Client: What is the target, and where does the binder sit?

Consultant: It is a Roadblock/LAMTOR2 domain-containing protein from the melanogaster group of fruit flies. The binder, a nanobody, is modelled against its first helix, a neighboring strand and the loop leading into the next helix. Every verdict on binding here rests on computed structures, and nothing is measured.

Client: Here is the target: MPRDSVQETFNRLTELPGVMGAILVDGSGTVLRSNVNESASQVYANRLVQLVTMSRDLVRDVEPSDDLAYVRLRTRKQELMVATESQHTIIVIQDVQSLDQTRRSTSASARNSTAYDRGSVS

And the starting nanobody: QVQLQESGGGLVQAGGSLRLSCAVSGSSVSSLDFDWYRQAPGKQRELVASLYSTGSTNYADSVKGRFTITRDNAKNTVYLQMNSLKPEDTAVYYCHALKKSESYYGRGKRYWGQGTQVTVSS

Predicted structure:
Amino acid sequence: MPRDSVQETFNRLTELPGVMGAILVDGSGTVLRSNVNESASQVYANRLVQLVTMSRDLVRDVEPSDDLAYVRLRTRKQELMVATESQHTIIVIQDVQSLDQTRRSTSASARNSTAYDRGSVS
Amino acid sequence: QVQLQESGGGLVQAGGSLRLSCAVSGSSVSSLDFDWYRQAPGKQRELVASLYSTGSTNYADSVKGRFTITRDNAKNTVYLQMNSLKPEDTAVYYCHALKKSESYYGRGKRYWGQGTQVTVSS
């Protein structure tokens, strides 16, 4: 039974509005695919795999039956989302300007930040 | 601007072979990652084969051992060699390319061809 490969997931993520790039890293830490600058890809892959490992340990130390879903890291210029599944790490890099515009629109709609704190109910 | 033009589709009997071409203009094939996708009527588009700029390849389970993705730098063209064709390989085949950003914070870019029809009859 075929299922969406990690490559299909990678390509779908790069299609999303506001996504500047993505990096796919295998279980050994090797960059399999990236549309991000070559040097940046290596730095992100090396450091973010380490960050995910530490973050997972924290989550499990607090509640052993839980597990890390993803890490989101906001810098002054970018927001990074890092997720692992099985033997792979996917890093998504998003434009801060796009994210701030989306968040202003969401706040103006008052769905997630003010009304009943119910943004995730549905 | 990078442009992709597929060719080589057509009607072929089951068990036959066909070679698709994706001619690339506006960039060298050696600087891009490539995919072939296909979409059969009434089905979602699926990833068939990937060629990384490093030369590594990956294939969907349904085509592994029958299809081969290659490139010819002199002709600036990517190929999909399809052997042992089956009626279920009938689909429109699309060439897709991914370009790494040259700047540290720049946006990577994606490109699609228009598609070429492959029909496999028994």
């Amino acid at each position: 039974m075929p299922r969406d490969s990690v490559q299909e997931t990678f390509n779908r993520l790069t299609e999303l509005p506001g996504v500047m790039g993505a990096i796919l890293v295998d279980g050994s830490g090797t960059v399999l695919r990236s549309n991000v600058n070559e040097s940046a890809s290596q730095v992100y892959a090396n450091r973010l795999v380490q960050l995910v490992t530490m973050s997972r340990d924290l989550v499990r130390d607090v509640e052993p039956s839980d597990d890390l879903a993803y890490v989101r890291l906001r810098t002054r210029k970018q927001e990074l989302m890092v997720a692992t599944e099985s033997q792979h790490t996917i890093i998504v890099i998003q434009d801060v300007q796009s994210l701030d515009q989306t968040r202003r629109s969401t706040s103006a709609s008052a769905r997630n930040s003010t009304a009943y704190d119910r943004g995730s109910v549905s | 601007q990078v442009q992709l033009q597929e060719s080589g589709g057509g009607l072929v009997q089951a068990g036959g072979s066909l070679r698709l071409s994706c001619a690339v203009s506006g960039s060298s094939v050696s600087s891009l990652d490539f995919d072939w996708y296909r979409q059969a009527p009434g089905k979602q588009r699926e990833l068939v084969a990937s060629l990384y700029s490093t030369g590594s390849t990956n294939y969907a389970d349904s085509v592994k051992g029958r299809f081969t993705i290659t490139r010819d730098n002199a002709k600036n063209t990517v190929y999909l060699q399809m052997n042992s064709l089956k009626p279920e390989d009938t689909a429109v085949y699309y060439c897709h390319a991914l370009k790494k950003s040259e700047s540290y914070y720049g946006r990577g870019k994606r490109y699609w061809g228009q598609g070429t029809q492959v029909t496999v009859s028994s």

Numbering runs sequentially along each chain, with no antibody scheme. What does K100L/G108H in CDR3 do?

Consultant: K100 lies against target S34, N35 and V36 and forms a salt bridge with E38, while G108 grazes target M20 and N35. The pair is predicted to be strongly deleterious. No reliable pose emerges; lost charge pairing or crowding at the glycine could be responsible.

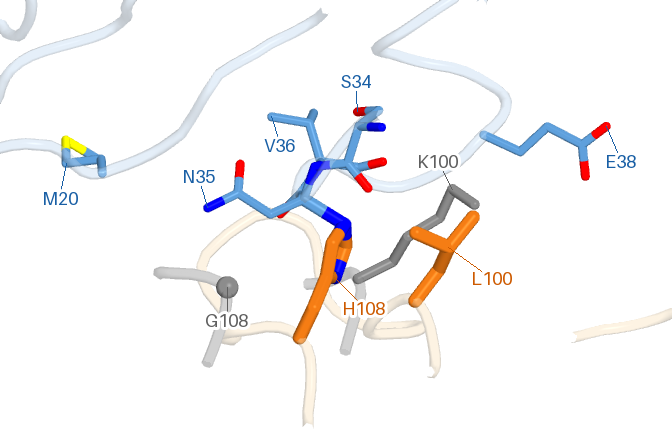
K100L/G108H beside target M20, S34, N35, V36 and E38, with old side chains gray, new ones orange and target residues blue. Only one of the repeated predictions is pictured each time, with dashes for its possible hydrogen bonds; the text follows the consensus of the predictions, so the two can differ.

Client: And N58D in CDR2?

Consultant: N58 only brushes target Q7. This swap is predicted to be neutral, so the starting design stays. D58 has no stable contact, and there was probably little to lose.

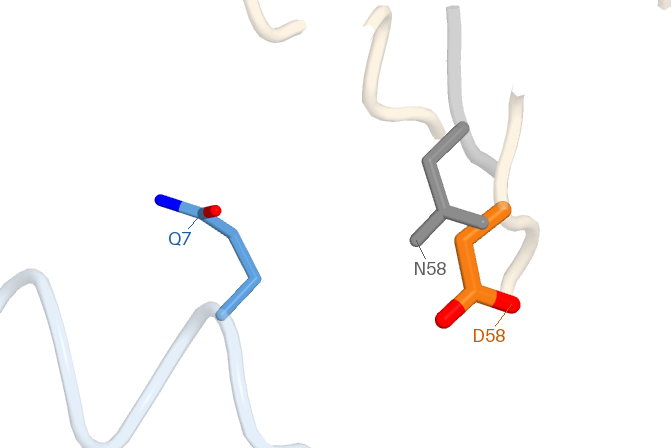
N58D beside target Q7.

Client: What about Y52E/Y104I?

Consultant: In CDR2, Y52 hydrogen-bonds to target Q7 and rests on L32 and R33; in CDR3, Y104 covers target S39 and A40. Predicted to be beneficial, this variant becomes the best design so far. E52 keeps the hydrogen bond and adds a salt bridge to target R33, I104 merely skims target N37, and binder N58 settles against Q7. The new charge pair may explain the gain, though neither swap is isolated.

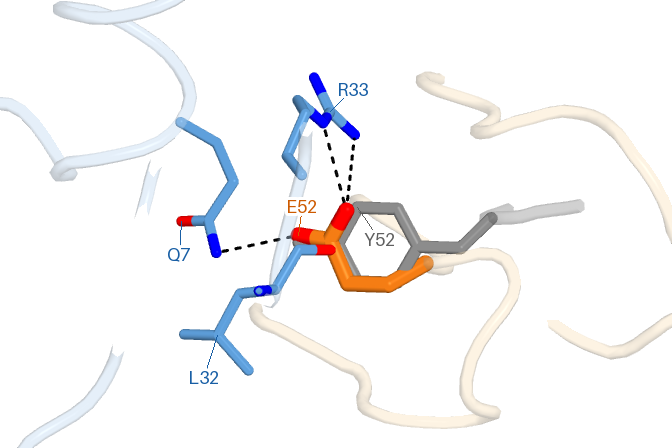
Y52E with target Q7, L32 and R33.

Client: From there, K100S/R110H?

Consultant: K100 lines target S34 to V36 and E38. R110, also in CDR3, pairs with target E15 and hydrogen-bonds to T14 and the N11 backbone. The prediction is strongly deleterious. The complex becomes uncertain, perhaps because two long, positive side chains go at once.

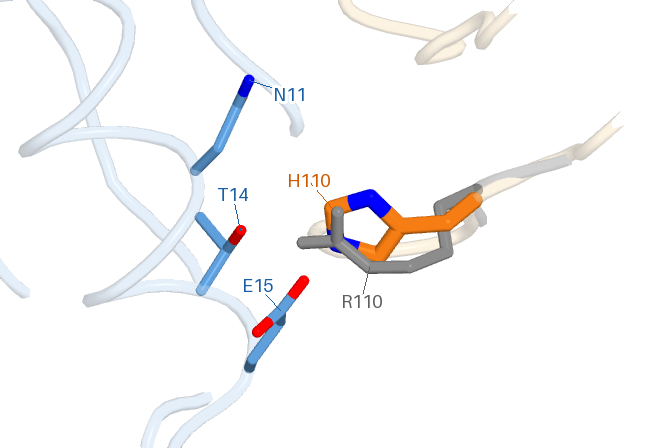
R110H laid onto the earlier design's pose, with target N11, T14 and E15.

Client: How about S103V/Y105F in CDR3?

Consultant: S103 grazes target N37, and Y105 leans on target K77 and Q78. Together the swaps are predicted to be strongly deleterious. Each removes a hydroxyl, but without a dependable pose the cause is unclear.

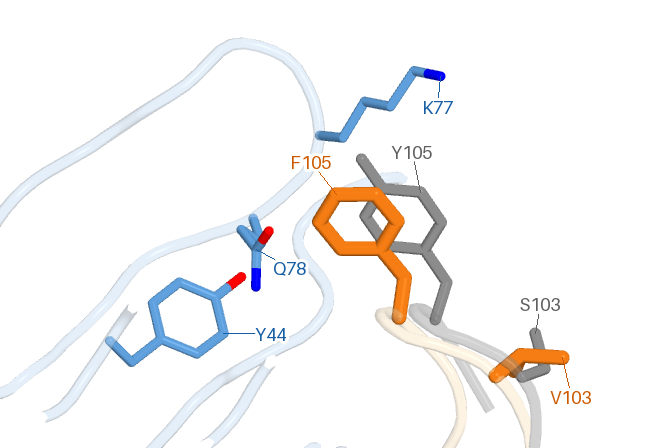
S103V/Y105F near target Y44, K77 and Q78.

Client: What does N58D do on this design?

Consultant: N58 now touches and hydrogen-bonds to target Q7. Here the swap is predicted to be strongly deleterious. No convincing pose remains. Aspartate cannot donate that kind of bond and may repel binder E52, which also contacts Q7.

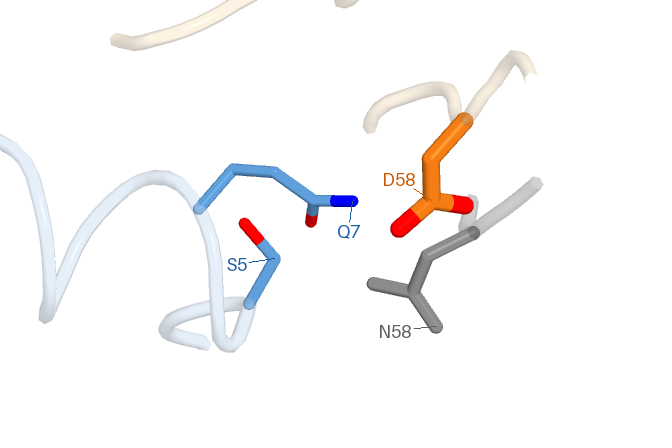
N58D near target S5 and Q7.

Client: And D33S/H96G?

Consultant: D33 in CDR1 rests against target R33; H96 in CDR3 brushes target N11. The predicted effect is neutral, and neither swap is kept. Both positions lose contact, as does binder E52 with target Q7, but gains elsewhere, including binder L98 against target N35, may compensate.

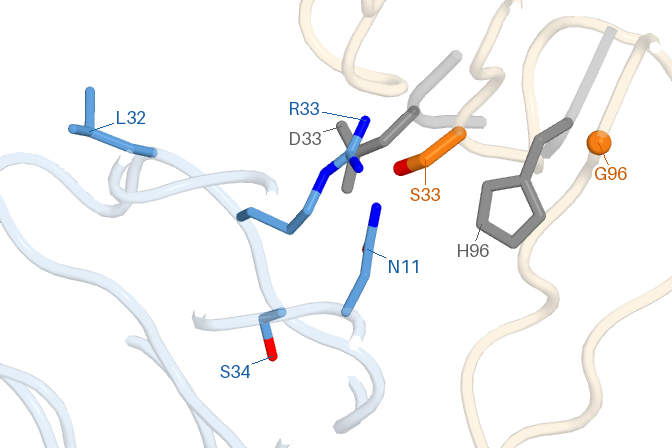
D33S/H96G with target N11, L32, R33 and S34.

Client: What about K100R?

Consultant: K100 sits along target S34, N35, V36 and E38. Arginine is predicted to be beneficial and is carried forward. It hydrogen-bonds to the S34 backbone, plausibly because its broad guanidinium group offers more donors. Binder framework residue Y37 also gains a bond to target E8.

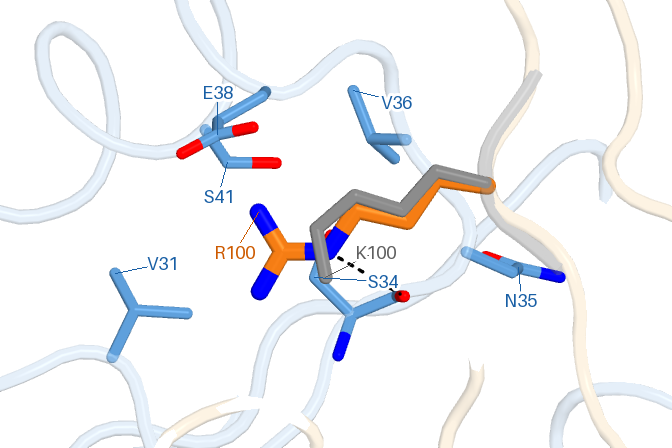
K100R among target S34, N35, V36 and E38.

Client: Then L98K/R100V?

Consultant: L98 in CDR3 nestles against target F10 and R33, and R100 holds that backbone bond. This variant is predicted to be strongly deleterious. It has no trustworthy pose. Lysine may put charge in a greasy spot beside positive R33, while valine's side chain cannot hydrogen-bond.

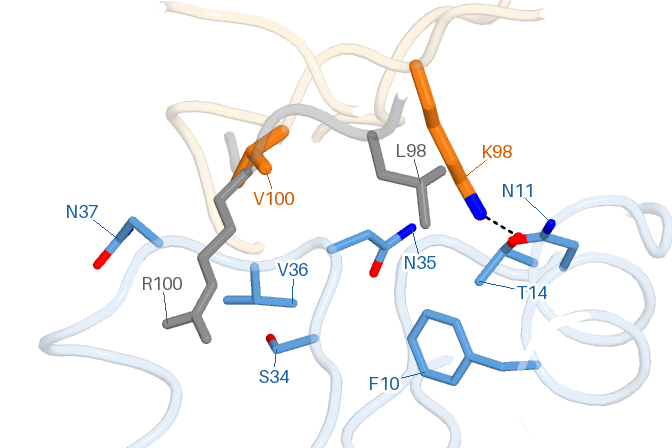
L98K/R100V near target F10, N11, S34 and N35.

Client: What about R110H alone?

Consultant: R110 bonds to target T14 and forms a salt bridge with E15. Histidine is predicted to be deleterious. It keeps the T14 bond and touches target N11 and E15, but loses the bridge, probably because it is shorter and mostly uncharged. Binder E102 and G108 also lose backbone bonds.

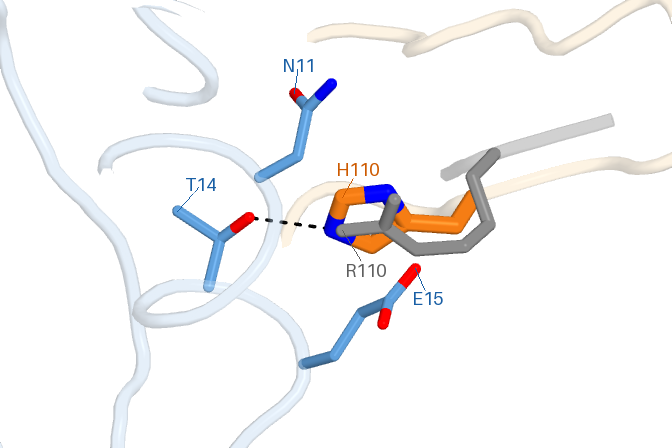
R110H with target N11, T14 and E15.

Client: And E52H?

Consultant: E52 bonds to target Q7, touches L32 and pairs with R33. A strongly deleterious effect is predicted. The binder has no settled placement, suggesting the negative charge matters. Uncharged tyrosine is tolerated in the starting design, though, so histidine may also fit poorly.

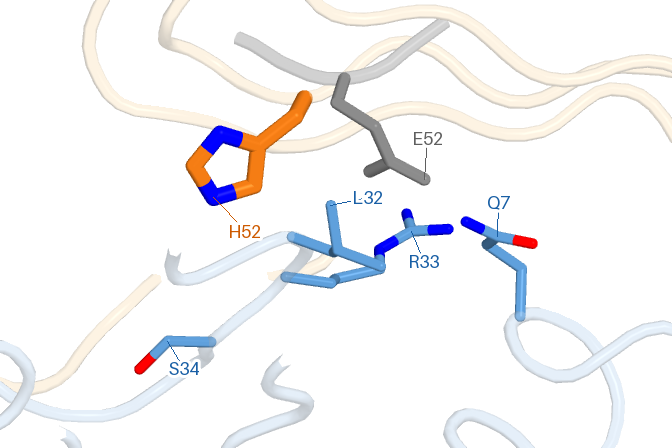
E52H with target Q7, L32, R33 and S34.

Client: How does I104G/Y105F fare?

Consultant: I104 skims target N37 and A40; Y105 meets target K77 and Q78. The pair is predicted to be deleterious. G104 makes only faint contacts, F105 retains just Q78, and binder E102 loses its backbone bond to N37. A floppier loop or the missing hydroxyl could be the cause.

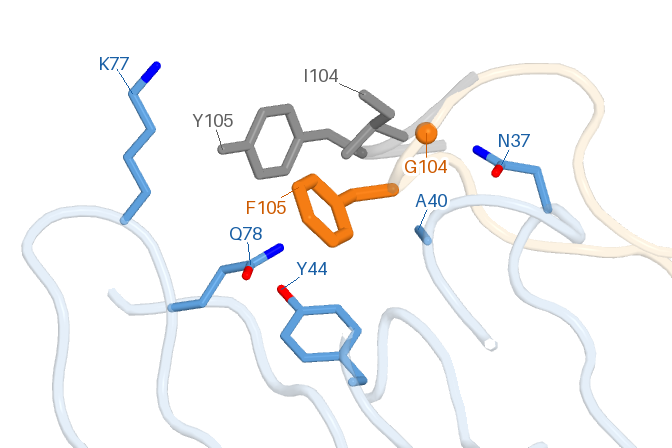
I104G/Y105F near target N37, A40, K77 and Q78.

Client: And H96N/R107I?

Consultant: H96 grazes target N11, while R107 in CDR3 bonds to the backbone of target V19. This comes out deleterious in the prediction. N96 has no lasting contact, and I107 trades the bond for contact with target M20. Binder R110 also loses its salt bridge to target E15, which may contribute.

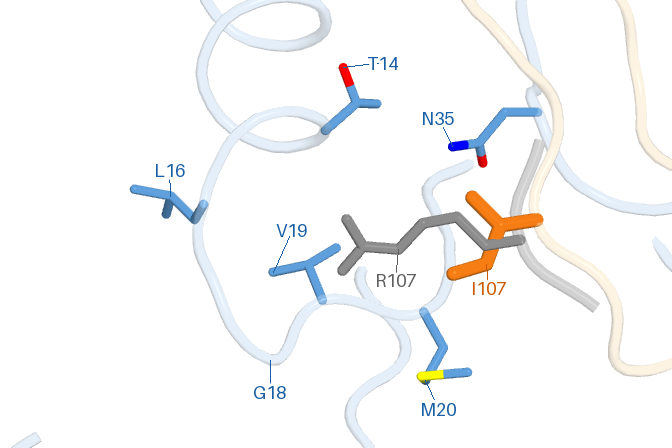
R107I near target T14, V19, M20 and N35.

Client: What about S56W in CDR2?

Consultant: S56 lightly touches target L32. Tryptophan is predicted to be deleterious. It only brushes target Q7, apparently finding no pocket for its bulk, and binder R100 slips off target E38.

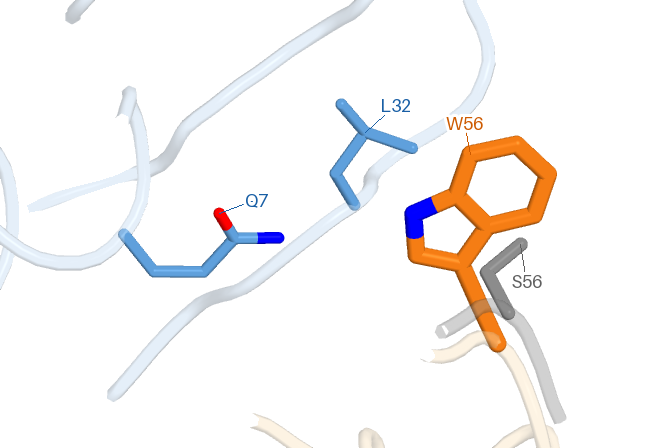
S56W beside target Q7 and L32.

Client: And E102A/R110T?

Consultant: E102 in CDR3 bonds through its backbone to target N37; R110 engages target T14 and E15. The variant is predicted to be deleterious. A102 keeps the backbone bond, whereas T110 has no steady partner, so losing arginine is the likelier cause.

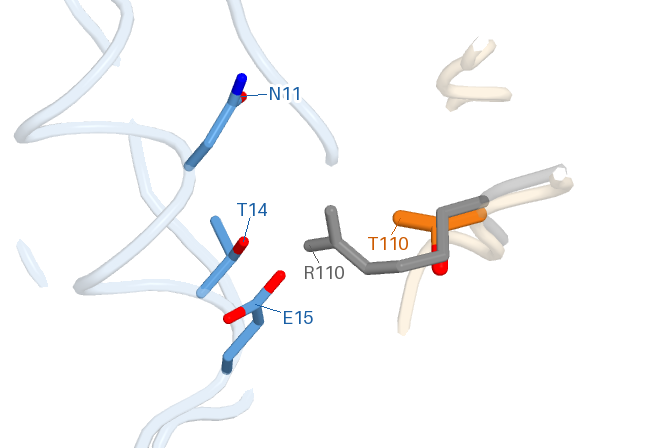
R110T with target N11, T14 and E15.

Client: What does I104Y/R107F do?

Consultant: I104 hardly reaches target N37 and A40, and R107 bonds to the target V19 backbone. These swaps are predicted to be beneficial, and both join the best design so far. The restored Y104 covers target S39 and A40, while F107 lies against target M20, G21, V36 and I93. Burying that hydrophobic patch may outweigh binder Y105 losing its contacts, but the credit cannot be divided between the swaps.

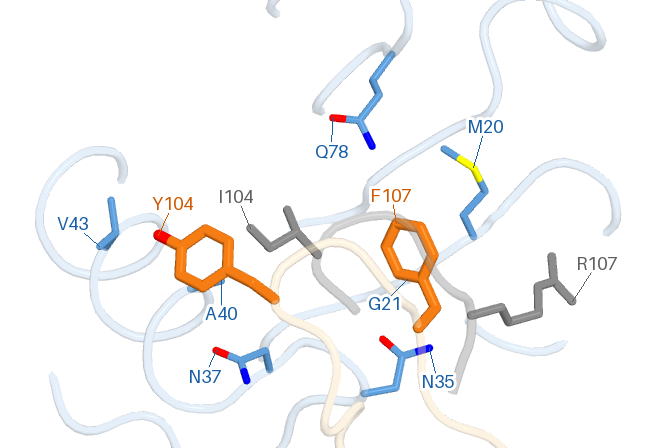
I104Y/R107F near target M20, G21, N37 and A40.

Client: How about D33A?

Consultant: Binder D33 touches target R33, without the salt bridge it has in the starting design. Alanine is predicted to be beneficial and is kept. It still touches R33, and binder E52 regains close contact with that arginine. With binder D35 and E52 supplying charge, a third acid may be surplus; the neutral serine variant also suggests it is dispensable.

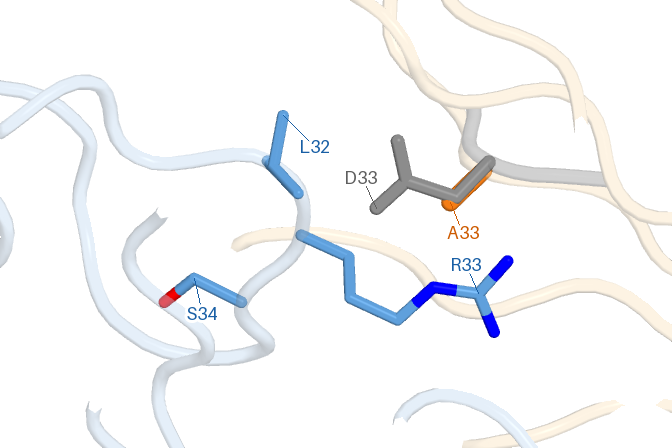
D33A with target L32, R33 and S34.

Client: And N58D in this setting?

Consultant: N58 rests on target Q7 without a hydrogen bond. The prediction is neutral, so asparagine stays. D58 just grazes target S5 and Q7. The swap seems costly only where N58 makes a hydrogen bond.

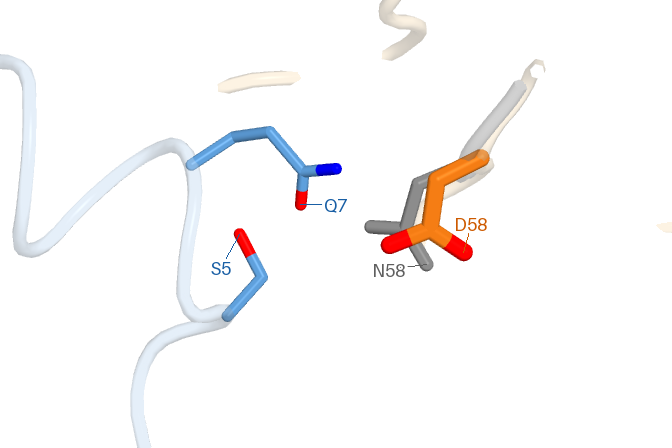
N58D beside target S5 and Q7.

Client: Which design is best overall?

Consultant: The one carrying D33A/Y52E/K100R/R107F. Its modelled interface is confident, and it is predicted to bind far better than the start: QVQLQESGGGLVQAGGSLRLSCAVSGSSVSSLAFDWYRQAPGKQRELVASLESTGSTNYADSVKGRFTITRDNAKNTVYLQMNSLKPEDTAVYYCHALKRSESYYGFGKRYWGQGTQVTVSS

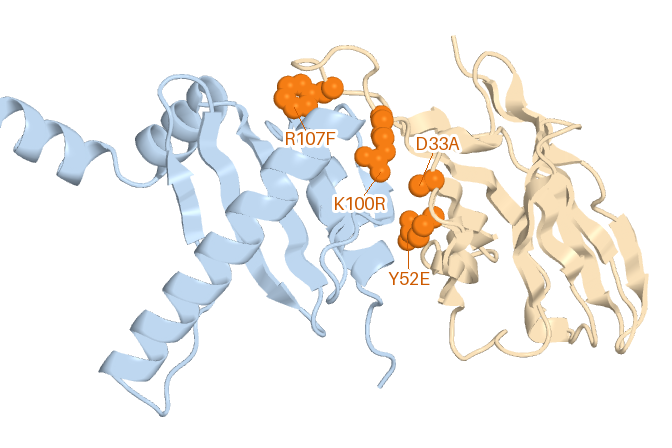
The whole final complex, with the target pale blue, the binder pale orange and side chains that differ from the start as orange spheres.

Client: So what does this target want from a binder?

Consultant: The predictions favor matched charges: binder D35 and E52 around target R33, a small alanine beside them at 33, and binder R110 reaching target T14 and E15. They favor hydrophobic cover from L98 on target F10, and from the aromatic pair of F107 on the target's M20 patch and Y104 over target S39 and A40.

Along target S34 to E38, arginine is preferred at binder position 100, with backbone bonds from binder S101, E102 and G108. Binder Y37, L47 and N58 hold the first helix.

They disfavor shortening the side chains at 100 or 110, histidine at 52, tryptophan at 56, and aspartate at 58 when asparagine is hydrogen-bonded there. L98K and Y105F also warrant caution, though both appear only alongside other swaps.